Fitting a helical minibinder to a GCN5-related N-acetyltransferase

The chemical problem at this site was to cover a mixed surface of loops, strand and a helix end, where hydrophobic side chains lay among charged groups and exposed backbone. A binder had to bury the former without stranding the latter. The target was a GCN5-related N-acetyltransferase from Actinomycetes, possibly one domain of it, and the binder had 65 residues. Nothing here was measured; every structure and effect was a prediction.

Target sequence: MEPVELAAGELRLRPWREDDADEVLVVQQDPEIRLWAGGVSSRDEAVALLRRLRGQEGRVSWAVTDTSSGALLGSVSVHSIRPAQGNAQIGYWTVPAARGRAVAARAVDAACRWAFATVPLERVELCHAVENAASGRVAGKAGFTLEGRLRRSYRYGDGVRHDELLWARLADDPAPDLGSRR

Starting binder: MTPREKLIEAGNAMHEKAEETGDPEAFERDRKALKKKVDALGSPKLTLLFELYVADIREQLAKQQ

The two are predicted to dock like this:
Amino acid sequence: MEPVELAAGELRLRPWREDDADEVLVVQQDPEIRLWAGGVSSRDEAVALLRRLRGQEGRVSWAVTDTSSGALLGSVSVHSIRPAQGNAQIGYWTVPAARGRAVAARAVDAACRWAFATVPLERVELCHAVENAASGRVAGKAGFTLEGRLRRSYRYGDGVRHDELLWARLADDPAPDLGSRR
Amino acid sequence: MTPREKLIEAGNAMHEKAEETGDPEAFERDRKALKKKVDALGSPKLTLLFELYVADIREQLAKQQ
Repeated sequence: MEPVELAAGELRLRPWREDDADEVLVVQQDPEIRLWAGGVSSRDEAVALLRRLRGQEGRVSWAVTDTSSGALLGSVSVHSIRPAQGNAQIGYWTVPAARGRAVAARAVDAACRWAFATVPLERVELCHAVENAASGRVAGKAGFTLEGRLRRSYRYGDGVRHDELLWARLADDPAPDLGSRR
Repeated sequence: MTPREKLIEAGNAMHEKAEETGDPEAFERDRKALKKKVDALGSPKLTLLFELYVADIREQLAKQQ
């Protein structure tokens, strides 16, 4: 599913392109991305990943870029989309250079606003490993509410099933005010 | 009703029928008929919505097998 572009202050959420493969291979060598979001080990795997992100049914995915420089800052995906139930899940990753700039929270917020207005969805869920505290801060800033702890609910890049925290944002929840520069 | 509202109603009905019958061949007939109507609208946004319904129904039918 190829999305329309979204604007989020200094960020541009655009469709993934096949020529993103070299940069994706480089940035996905980051240990935090590999641990919590998964990573590719070869250019062929990067090309295959991008093909899935551009074409996988039930998923809408964006490359997150800096509007002024065009630099790749991360990824955000709305996936497991259930239009009849009105729900989906959201996942993301950011490059190290984008951390501490509220990039993830702004990208997640923009994707949620799209999901609520466009599909439309009523509920978006975000799960993260308990050990990934940074993701909890992102969820909070992006207007999600903590709902619970899931026991050993997902296997991450270390091969271990981790407990996760479950967060949700509803279409009628107050939208966060993240501003344009953070 | 707007075209979007009509599509949501049709998509929900198609999903409910597929869930109740569990019949992949009946679903594919319904899908093809709805796709024809959606394609005639010429809207990329409505085409995306249609494909999201189809993906969800296919996943649910696969789980029933």

The binder met the target with helices 1 and 3. Each variant was made from the running best, initially this design, and compared with it.

The run began with Glu51Leu in binder helix 3, where the glutamate lay against target Met1. Interaction with the target was predicted to be essentially unaffected, and the substitution was not kept. Leucine also touched Met1, so a more hydrophobic partner for the methionine apparently added little.

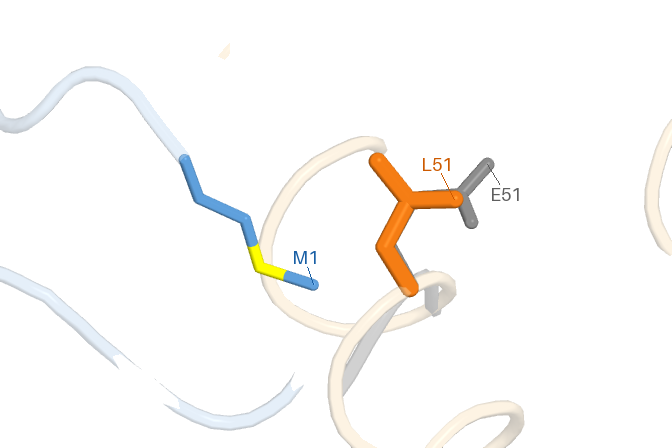
Glu51Leu beside target Met1, with the old side chain gray, the new one orange and target residues blue. Here and below, any dashes link polar atoms that lie close in one sampled model; the text goes by what most predictions agree on, which may be fewer bonds.

In Tyr53Phe+Asp56Leu, also in helix 3, the tyrosine had rested on target Pro83 and Ala84, while the aspartate touched Arg82 and Pro83 and formed a salt bridge with the arginine. Predicted affinity fell sharply. The binder could no longer be placed reliably. Losing the carboxylate, the hydroxyl or both may have been responsible.

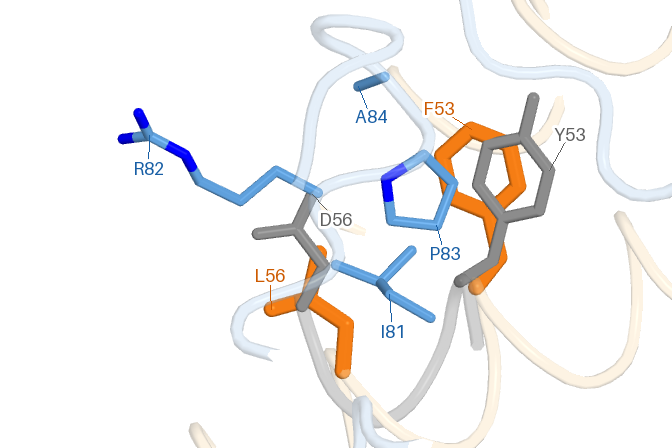
Tyr53Phe+Asp56Leu with target Ile81, Arg82, Pro83 and Ala84.

Glu51Asn again replaced the glutamate beside target Met1. This variant ranked above the running best as a predicted binder and took its place. Asparagine kept the Met1 contact, so the contacts did not explain the gain. Since leucine had changed little, removing the charge was probably not enough; a short polar group may have suited this edge.

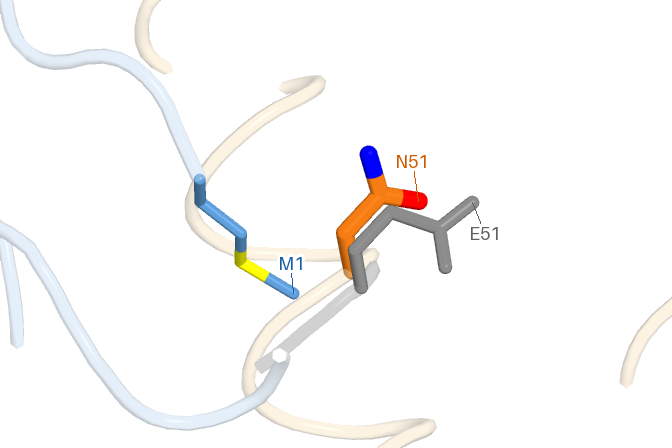
Glu51Asn beside target Met1.

Tyr53Asn removed the binder ring that covered target Pro83 and Ala84. This form was predicted to perform far worse than the running best. No dependable binding arrangement emerged. Aromatic rings stack well against proline, and a small amide probably could not replace that surface.

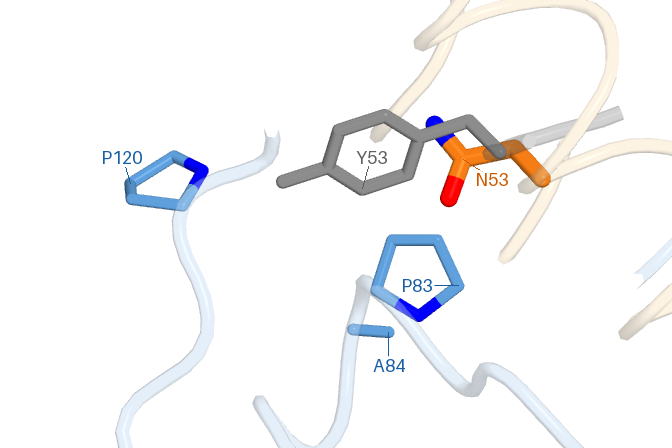
Tyr53Asn with target Pro83, Ala84 and Pro120.

Next came His15Ser in helix 1, where the histidine leaned on target Ala84. Predicted affinity improved, and this became the running best. Serine only grazed Ala84, so the gain did not seem to come from added contact. Perhaps the ring had crowded the target loop.

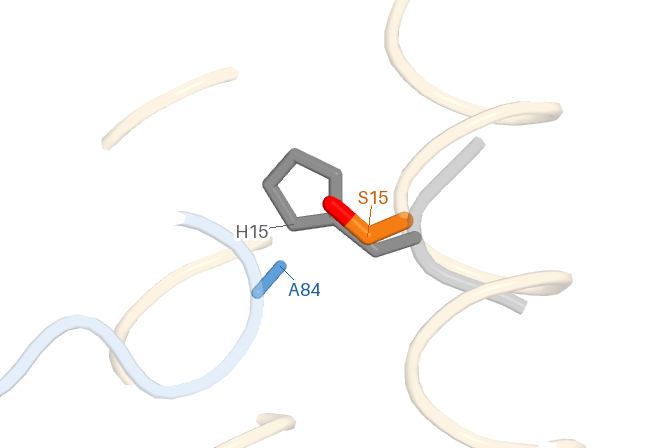
His15Ser beside target Ala84.

Gly42Lys+Lys45Glu changed a binder loop glycine with no lasting target contact and a helix 3 lysine that lay against target Thr118. Interaction was predicted to be favoured, and both substitutions were carried forward. Lys42 stayed clear of the target, but Glu45 hydrogen-bonded to target Trp114 and Thr118, and binder Arg4 gained a bond to the Thr118 backbone. A carboxylate can accept hydrogen bonds from an indole and a hydroxyl, which lysine cannot. That was a plausible explanation, although neither substitution was tried alone.

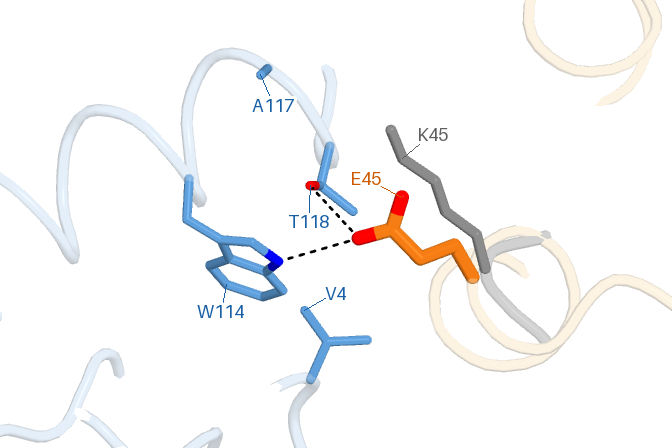
Lys45Glu with target Val4, Trp114, Ala117 and Thr118.

Glu45Asp+Tyr53Asn shortened the acid bonded to target Trp114 and Thr118 and removed the ring over Pro83 and Ala84. Expected affinity decreased greatly. Asp45 merely brushed target Val4, and Asn53 retained only Pro83. Binder Arg4 lost its bond to the Ala117 backbone, and binder Leu48 left Trp114. Aspartate may have been too short, but Tyr53Asn had already been very costly alone, so the shorter acid's share was unclear.

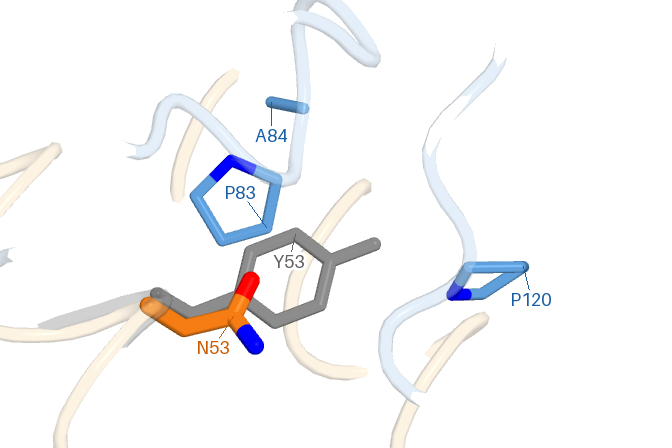
Tyr53Asn, from the Glu45Asp+Tyr53Asn variant, with target Pro83, Ala84 and Pro120.

Glu59Ala trimmed a helix 3 residue with no persistent target contact. It ranked alongside the running best as a predicted binder and was not adopted. Alanine made no steady contact either. Binder Arg4 lost its bond to the Thr118 backbone, suggesting that this particular bond was dispensable.

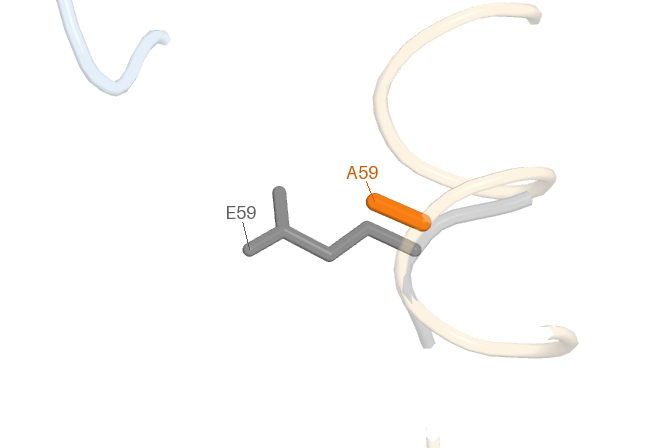
Glu59Ala, with no target residue near enough to draw.

Arg4Gln+Ser15Tyr replaced the helix 1 arginine bonded to the backbone of target Ala117 and Thr118, and the serine near Ala84. This form was predicted to perform much worse than the running best. Gln4 only skimmed target Val119 and Pro120, and Tyr15 found no steady partner. Binder Glu45 lost Thr118, and Asn51 and Leu52 left target Met1, while binder Leu48 and Gln60 picked up target Gln56 and Arg82, respectively. The binder seemed to have shifted, through the lost arginine, the added bulk or both.

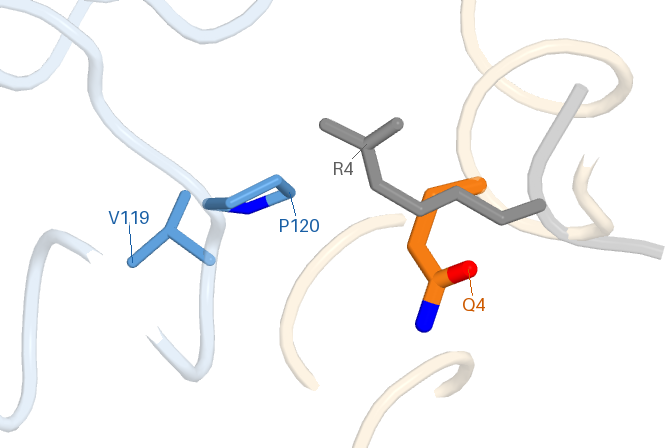
Arg4Gln with target Val119 and Pro120, the old binder laid onto the new pose.

Arg4Leu+Ile8Val changed the same backbone-bonding arginine and the helix 1 isoleucine resting on target Pro120. Predicted affinity worsened greatly. Leu4 made only faint contact with target Ala117 and Thr118, as did Val8 with Val119 and Pro120, and binder Glu45 lost Thr118. Leucine cannot donate side-chain hydrogen bonds to carbonyls, and valine has less reach than isoleucine, so either could have loosened helix 1.

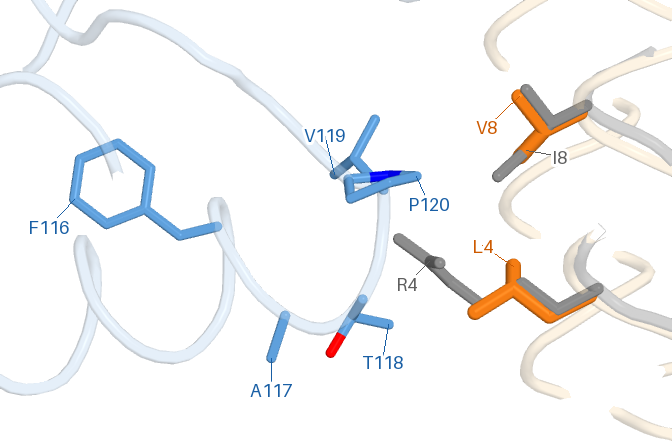
Arg4Leu+Ile8Val with target Phe116, Ala117, Thr118, Val119 and Pro120.

Lys37Ala lay in binder helix 2, where the lysine had no stable target contact. Interaction was predicted to be strongly disfavoured. Alanine also stayed off the target, yet binder Arg4, Glu45 and Leu48 lost their links to target Ala117, Thr118 and Trp114, respectively. The effect appeared indirect, and the contacts did not reveal its cause.

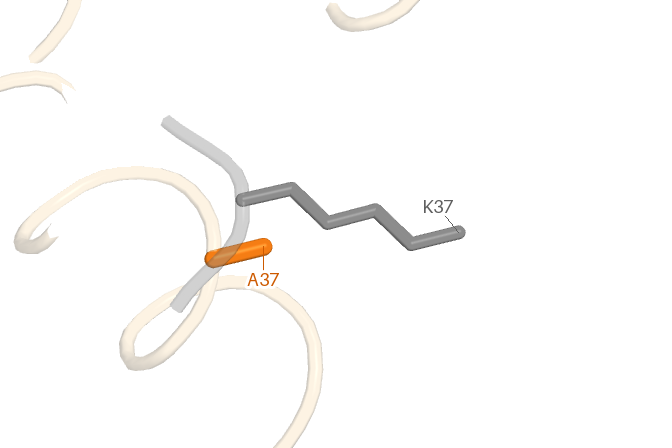
Lys37Ala, with no target residue near enough to draw.

Ser15Asn enlarged the binder serine that grazed target Ala84. Affinity was expected to stay about the same, and serine was retained. Asparagine sat more fully against Ala84, and binder Gln60 reached target Arg82. A modest polar residue seemed sufficient here, with extra contact bringing no evident benefit.

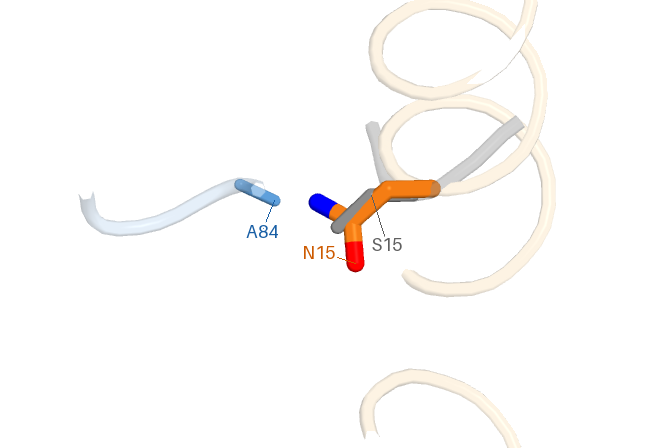
Ser15Asn beside target Ala84.

Lys37Thr returned to the helix 2 lysine that stood apart from the target. The variant ranked far below the running best as a predicted binder. Threonine made no lasting contact, and although binder Arg4 settled against target Thr118, Glu45 lost its bond there and Leu48 left Trp114. With both replacements costly, the lysine's length or charge may have helped hold the binder in shape.

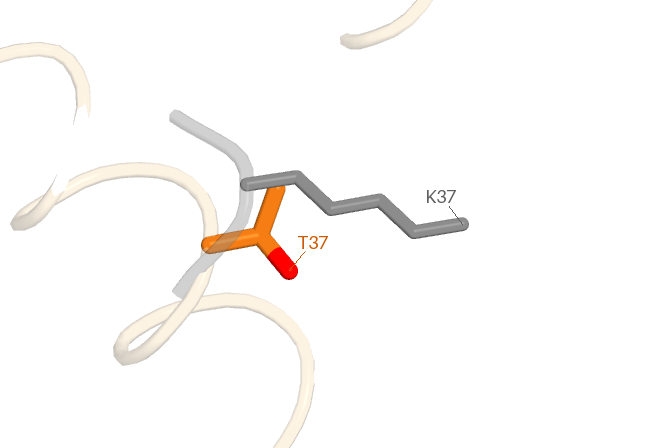
Lys37Thr, with no target residue near enough to draw.

Asn12Ala+Leu52Met altered a helix 1 asparagine that brushed target Pro83 and Ala84, and a helix 3 leucine seated against Met1, Gly58 and Ile81. This form was predicted to perform far worse than the running best. Ala12 lost touch with the target, while Met52 kept Ile81 but otherwise reached toward Trp114 and Val119. Binder Arg4, Glu45 and Leu48 lost Ala117, Thr118 and Trp114, respectively. The longer methionine may have displaced its neighbours, though the alanine could also have contributed.

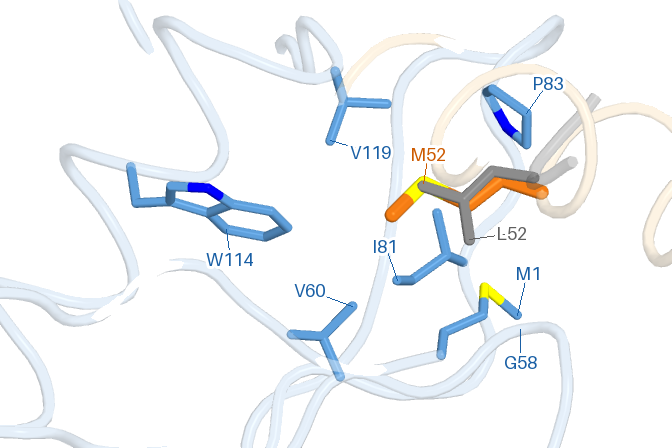
Leu52Met with target Met1, Gly58, Val60, Ile81, Pro83, Trp114 and Val119.

Asn12Leu+Asp56Gln changed that same lightly engaged asparagine and the aspartate, which now bonded to the target Ala84 backbone as well as touching Pro83 and pairing with Arg82. Predicted affinity worsened considerably. Leu12 lay against Ala84, and binder Leu52 gained target Pro83 and Val119. Gln56 kept the backbone bond but lost the salt bridge, and binder Glu45 lost Thr118. The added hydrophobic contact apparently could not offset the polar losses, though the two substitutions were not separated.

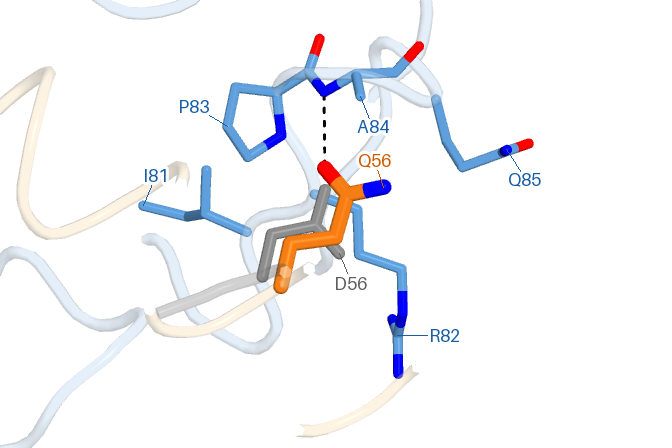
Asp56Gln with target Ile81, Arg82, Pro83, Ala84 and Gln85.

Asp56Tyr replaced only the aspartate that engaged target Arg82, Pro83 and the Ala84 backbone. Interaction was predicted to be disfavoured. Tyrosine covered all three residues but made neither the salt bridge nor the hydrogen bond. Together with the leucine and glutamine variants, this suggested that the loop preferred a negative charge here.

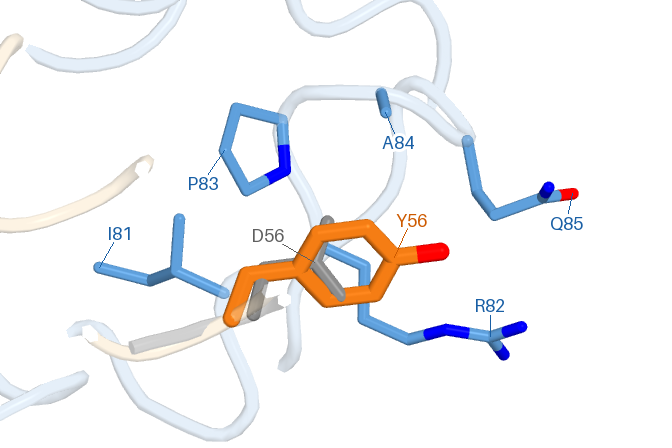
Asp56Tyr with target Ile81, Arg82, Pro83, Ala84 and Gln85.

The best design overall carried His15Ser+Gly42Lys+Lys45Glu+Glu51Asn. It ranked far above the start as a predicted binder, with a confidently modelled interface.

Final binder: MTPREKLIEAGNAMSEKAEETGDPEAFERDRKALKKKVDALKSPELTLLFNLYVADIREQLAKQQ

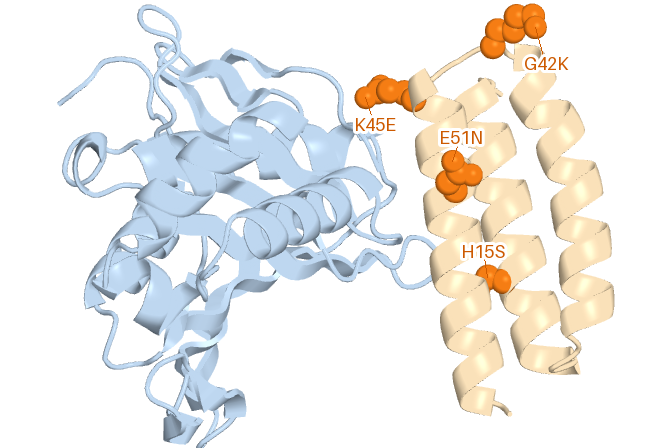
The final complex, with the target pale blue, the binder pale orange and side chains that differ from the start as orange spheres.

The predictions favoured a hydrophobic centre held by well-matched polar groups. In the binder, that centre comprised Leu48 against target Met1, Val60 and Trp114, Leu49 against Val119, and Leu52 against Met1, Gly58 and Ile81, flanked by Ile8 on Pro120 and Ala55 on Glu57. The target's Arg82 to Ala84 loop was best served by an aromatic ring at binder position 53 and aspartate at 56. The helix end from Trp114 to Thr118 was best served by glutamate at 45 and arginine at 4 to reach its backbone, although the evidence for both came from paired substitutions.

At the edges, the predictions favoured serine or asparagine at binder position 15 and asparagine at 51, while position 59 tolerated alanine. They argued against shrinking Tyr53, neutralising Asp56, trading hydrogen bonds for hydrophobic contact, or shortening Lys37 just because it did not touch the target.